The target was a bacterial glutaredoxin domain-containing protein, possibly a single domain of it.

Target sequence: MSTEQFPHRIVILPARRCRRSRKIMQYLDERGIPYTRIPLETDEGVAIAQRYNMRASPGILVDGVSHNPFEILDPDRCRVDEEKARALFGPHRGQ

Starting nanobody, numbered sequentially along the chain: QVQLQESGGGLVQPGGSLRLSCAASGTISSDNRMGWYRQAPGKERELVASILSEDLIIYAESVEGRFTISRDNVKNTLYLQMNSLKPEDTAMYYCRDGKTGSWGQGTQVTVSS

All structures and binding effects described here were computed, and none was measured.

The first mutant, D31E in CDR1, gave a predicted loss. Binder D31 had formed a salt bridge with target R55. Glutamate kept the negative charge and added one methylene group, yet the complex could no longer be modelled with confidence, so the contacts offered no explanation. The starting nanobody remained the parent sequence.

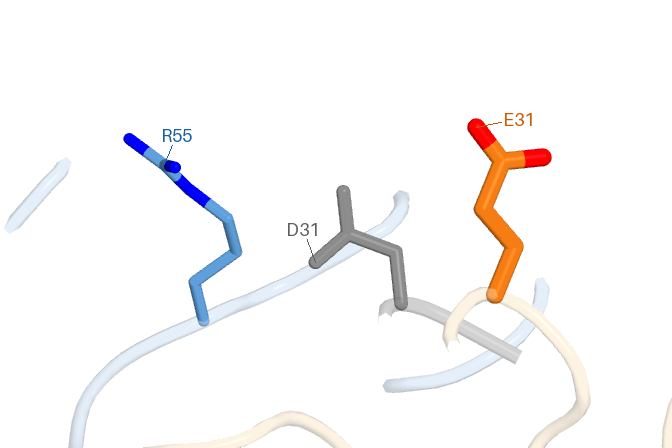
D31E near target R55, with the old side chain in gray, the new one in orange and target residues in blue. In every panel, a dashed line is a polar contact in that particular model; a bond that most other predictions lack is treated as absent in the text.

Combining D31S with L56W in CDR2 led to a large predicted loss. Serine removed the charge facing target R55, while tryptophan replaced a leucine that had nestled against target L40, R55, A56 and S57. No reliable pose emerged. The indole ring may have been too bulky for that site, but the two mutations could not be judged separately.

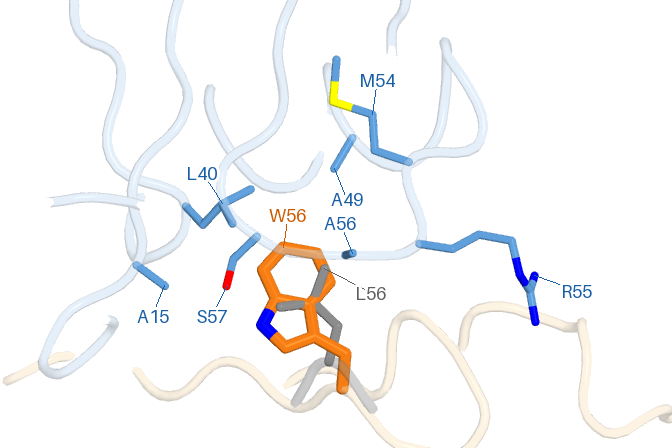
L56W overlaid on the parent's pose, among target residues including L40, R55, A56 and S57.

D31Y alone left predicted binding essentially unchanged. The tyrosine made no lasting contact with the target, and the salt bridge to target R55 was gone. That bridge therefore seemed dispensable, which made the result for glutamate harder to explain. The mutation was not kept.

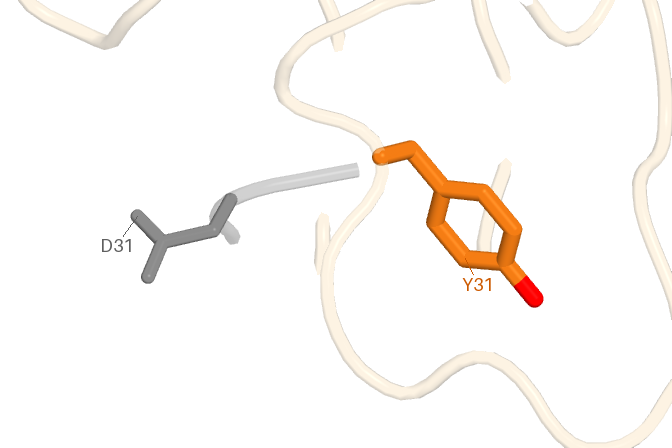
D31Y, with the parent laid onto the mutant's pose and no target residue close enough to draw.

A large predicted loss followed when D31Y was joined by L56Y and Y59R in CDR2, and the binding mode became uncertain. Since D31Y had been tolerated alone, suspicion fell on the other two. L56Y put another aromatic ring in place of the well-packed leucine. Y59R introduced a positive charge where tyrosine had only grazed target R16 and E41.

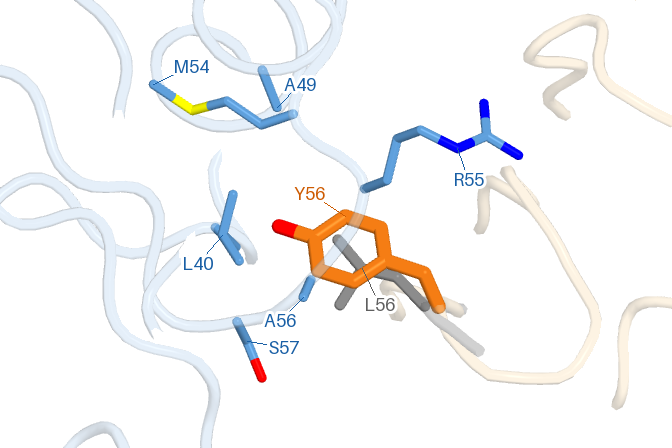
L56Y overlaid on the parent's pose, near target L40, A49 and M54 to S57.

The mutant carrying S53T in CDR2 and G98H in CDR3 produced a predicted gain. Binder T53 still rested against target R55, although it lacked the serine's hydrogen bond to that residue's backbone. Binder G98 had hardly reached target Q50, whereas histidine packed against both Q50 and V46 on the target's helix, plausibly filling space that glycine had left empty.

Neighbouring contacts shifted too. Binder R33 and Y37 gained hydrogen bonds to target Q50 and D43, respectively, while binder L47 lost its backbone hydrogen bond to D43. Binder L52 took up packing on target V46 as binder L47 and S50 released it. Both mutations entered the parent sequence, their individual contributions unknown.

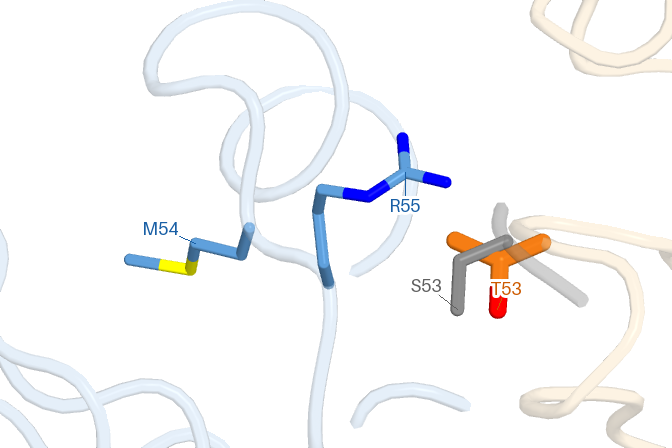
S53T beside target M54 and R55.

S30K in CDR1 brought a further predicted gain. Neither serine nor lysine held a steady contact with the target, and the one addition was packing between framework L47 and target T42. An indirect effect on the loop or the pose was possible, but the contacts did not establish a cause. K30 was carried forward.

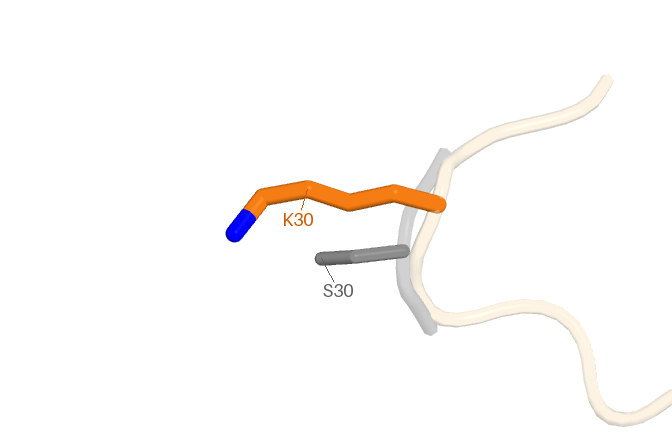
S30K, with no target residue near enough to be shown.

For R33Y in CDR1 together with S50Q in CDR2, the result was a large predicted loss. Binder R33 had hydrogen-bonded to target Q50, N53 and the M54 backbone, despite lying near the like-charged target R55. Tyrosine packed on target V46, A49 and Q50 and bonded to the backbone of A49 and M54, but gave up N53. The new glutamine merely brushed target L40 and V46.

Binder D31 and T53 regained their polar contacts with target R55. However, binder Y37 separated from target D43, and binder L47 from T42, suggesting that local improvements had come at the expense of the framework contacts.

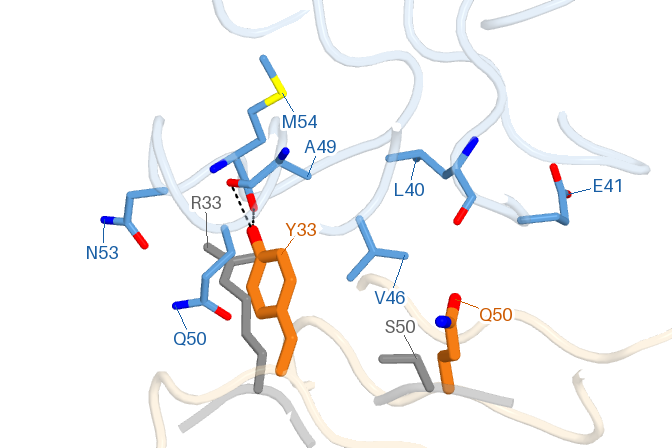
R33Y and S50Q facing target residues including V46, A49, Q50 and N53.

T53Y and I58D in CDR2, with K99L in CDR3, also caused a large predicted loss. The mutant had no trustworthy pose. Binder I58 had lain against target L40 and E41, so aspartate would have put a negative charge beside a hydrophobic side chain and another acid. Tyrosine might also have crowded target R55, while binder K99 had had only a marginal contact with target Q50 to lose.

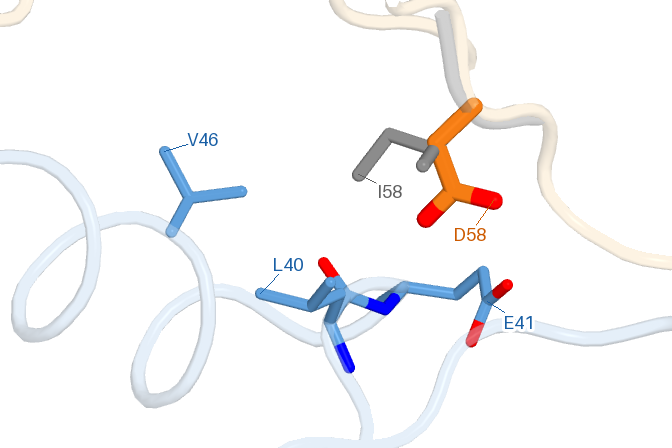
I58D overlaid on the parent's pose, next to target L40, E41 and V46.

The combination of L52I and L56F in CDR2 with R96T in CDR3 came out as a large predicted loss, again without a dependable model of the complex. The two leucines had contacted target V46 and A56, respectively, and their replacements kept the hydrophobicity while altering the shape. Threonine could not reproduce the salt bridge from binder R96 to target D43. Any of these changes could have contributed.

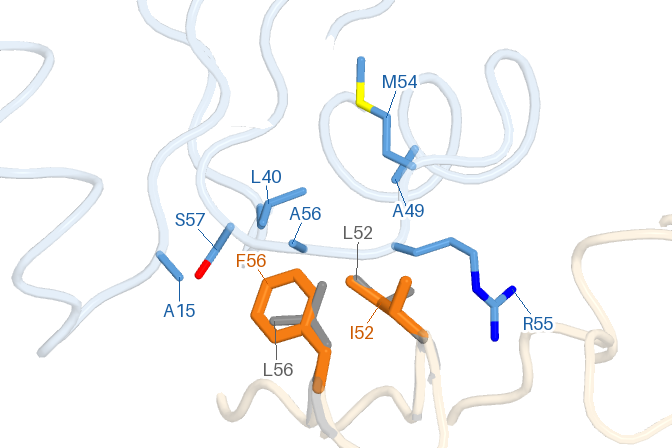
L56F and L52I overlaid on the parent's pose, near target residues including L40, A49, R55 and A56.

With L56P, I58T and K99S, the predicted loss was large and the nanobody could not be placed reliably. Proline shortened the side chain facing target A56 and restricted the CDR2 backbone. Threonine kept isoleucine's branching but brought a hydroxyl toward target L40 and E41. Together they probably weakened the hydrophobic face of CDR2, though a role for K99S could not be excluded.

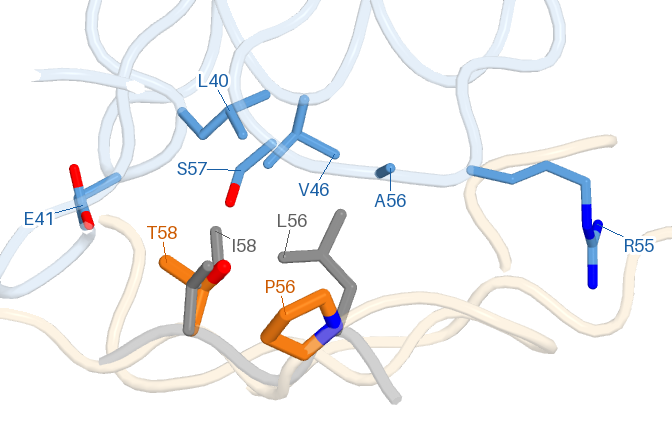
I58T and L56P overlaid on the parent's pose, near target L40, E41, V46 and R55 to S57.

Pairing L56R with Y59F resulted in a large predicted loss. Y59F removed only a hydroxyl from a residue at the fringe of target R16 and E41. L56R was the more drastic mutation, replacing the leucine on target A56 with a long cation near target R55. Repulsion was a possible cause, but no credible pose was available to support it.

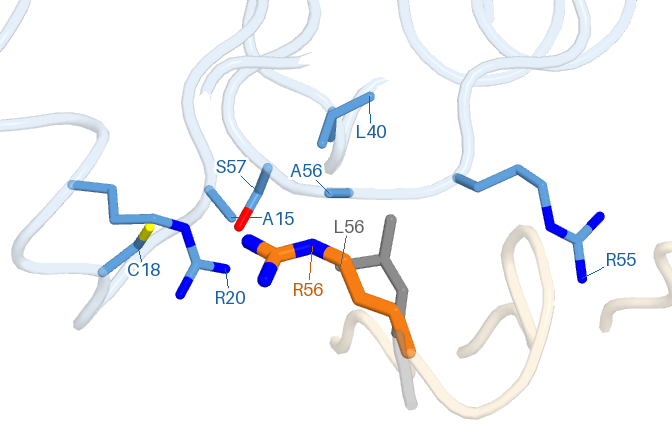
L56R overlaid on the parent's pose, with target residues including R20, L40, R55 and A56.

The R33Y, T53F and H98G mutant showed a large predicted loss. It replaced the arginine bonded to target Q50, N53 and M54, put a ring where threonine had met target R55, and removed the histidine covering target V46. With three contact sites altered and the pose unresolved, no single mutation could be blamed.

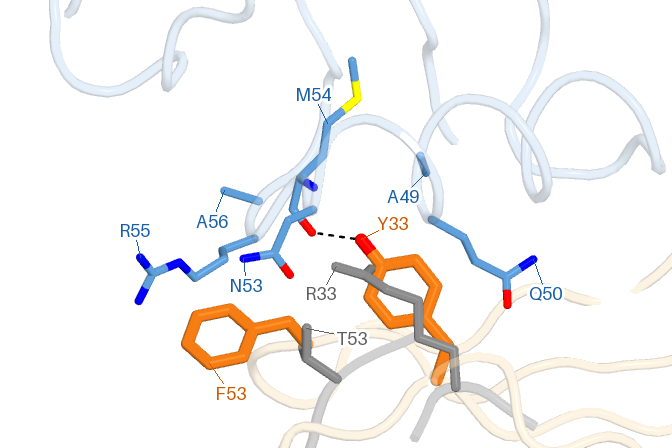
R33Y and T53F beside target A49, Q50 and N53 to A56.

On its own, R33T gave a large predicted loss. Threonine hydrogen-bonded to target Q50 through both its side chain and its backbone, but did not reach target N53 or M54. Binder L52 also lost its packing on target V46. Removing the like charge near target R55 was thus not enough, and position 33 appeared to need a side chain with more reach.

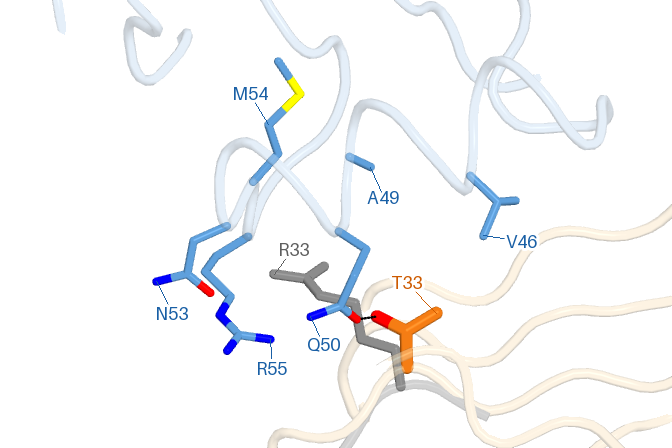
R33T facing target V46, A49, Q50 and N53 to R55.

Combining R33T with T53A and R96N likewise ended in a large predicted loss. Binder T33 again engaged only target Q50, and binder A53 still touched target R55. Asparagine at position 96 made no stable contact, forfeiting the salt bridge to target D43. Binder L52 picked up target A49 while binder L47 left T42. Because R33T was already costly alone, the price of the missing bridge remained unclear.

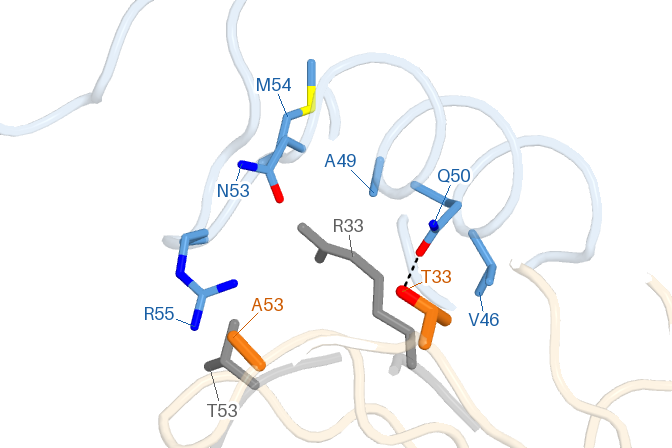
R33T and T53A near target residues including Q50, N53 and R55.

S29L, R33M and I58V together yielded a predicted gain. Binder M33 traded arginine's hydrogen bonds for packing against target A49, Q50 and R55. Methionine is long and flexible but uncharged, so it could plausibly span this site without repelling R55. Binder V58 preserved the contacts with target L40 and E41, and binder L52 now reached L40 as well. Position 29 in CDR1 stayed clear of the target. All three mutations joined the parent sequence, with none tested in isolation.

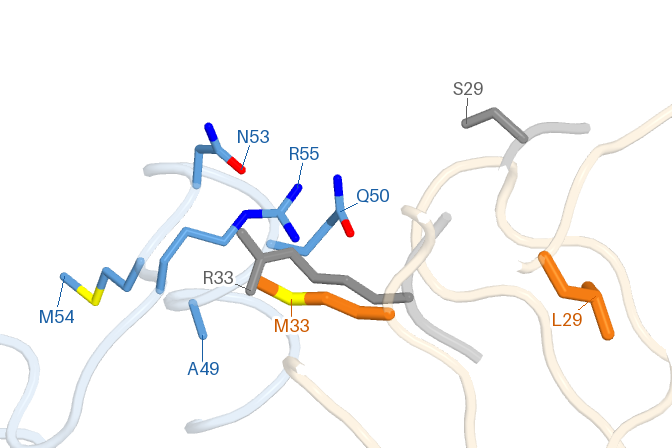
R33M and S29L, with target A49, Q50 and N53 to R55.

Restoring three starting residues through M33R, T53S and H98G incurred a large predicted loss. Binder R33 bonded to target N53 but again sat close to R55, binder S53 recovered its hydrogen bond to the R55 backbone, and glycine gave up the packing on target V46. Binder L47 and S50 returned to their earlier contacts, while binder Y37 lost target D43 and binder L52 lost L40. This supported the value of M33, T53 and H98 as a group.

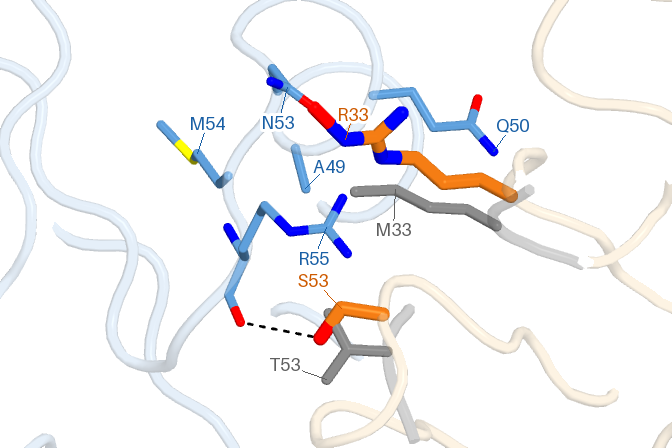
M33R and T53S alongside target A49, Q50 and N53 to R55.

A predicted loss came from D31S combined with L52M. Binder D31 was by then only skimming target R55, so serine sacrificed little direct contact. Methionine kept leucine's contacts with target L40 and V46 and added A49, but binder L56 slipped off target S57. The longer side chain may have disturbed the neighbouring CDR2 packing, although its effect was not separated from that of D31S.

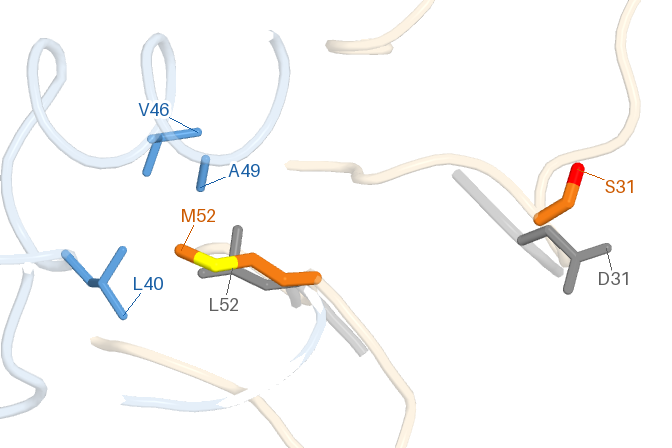
L52M and D31S, with target L40, V46 and A49.

The CDR2 mutant S50D, L56P and Y59H suffered a large predicted loss. Aspartate, like serine, scarcely met target V46, and proline abandoned leucine's packing on target L40, A56 and S57. Binder Y59 had made a backbone hydrogen bond to target R16, whereas histidine lay against target L40 and E41 in a shifted pose. Binder M33 gained target V46 and binder L52 gained R55 and A56, but binder Y37 and L47 lost target D43 and E41, respectively. The new packing apparently did not make up for the old.

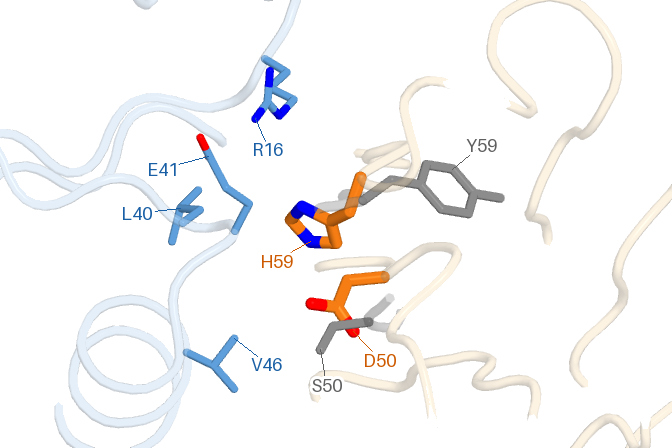
Y59H and S50D near target R16, L40, E41 and V46.

K30S with M33Y registered a large predicted loss. Binder Y33 packed on target A49 and Q50 and formed hydrogen bonds involving target A49, Q50 and M54, but lacked methionine's contact with R55. Binder L52 lost target L40. Position 30 still made no steady contact, yet the packing of binder L47 on target T42, which had arrived with lysine, disappeared. Reversing the favourable S30K may have contributed, as may the rigid ring at position 33.

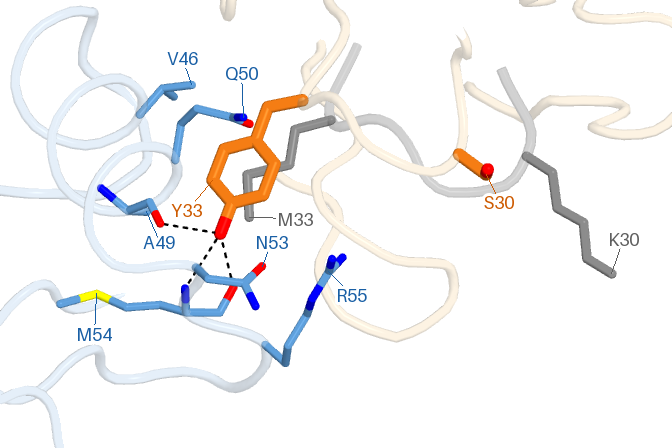
M33Y and K30S, with target residues including A49, Q50, M54 and R55.

The best design overall carried S29L, S30K, R33M, S53T, I58V and G98H. It represented a large predicted gain over the starting nanobody, and its interface was modelled with moderate confidence.

Final sequence: QVQLQESGGGLVQPGGSLRLSCAASGTILKDNMMGWYRQAPGKERELVASILTEDLIVYAESVEGRFTISRDNVKNTLYLQMNSLKPEDTAMYYCRDHKTGSWGQGTQVTVSS

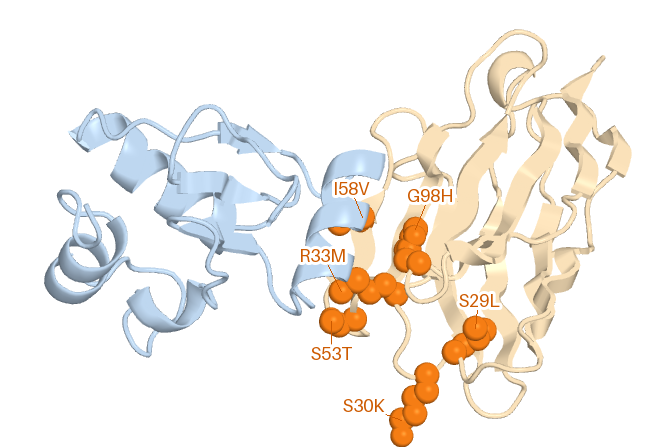
The whole final complex, with the target in pale blue, the binder in pale orange and the mutated side chains as orange spheres.

The predictions favoured an aliphatic CDR2 face, with binder L52, L56 and V58 gathered around target L40 and extending to V46, A56, S57 and E41. They also favoured a long, flexible, neutral residue such as methionine at binder position 33, spanning target A49, Q50 and R55, along with a small threonine at 53 against target R55 and histidine at 98 over target V46. Lysine at binder position 30 was preferred despite making no direct contact.

Polar contacts completed the modelled interface. Binder Y37 and R96 held target D43, binder E64 paired with target R16 and R17, and the backbones of binder Y59 and K99 bonded to target R16 and Q50, respectively. Binder L47 added packing on target E41 and T42, as did binder E61 on R16.

The clearest predicted liability was threonine at binder position 33. Tyrosine there, aromatic rings at 53, polar residues at 58, removal of R96 and every replacement tried for L56 also accompanied large predicted losses, though only in combination with other mutations. Overall, the predictions favoured well-fitted packing around target L40, V46 and R55 with the D43 contacts intact, and extra hydrogen bonds elsewhere did not compensate for disturbing it.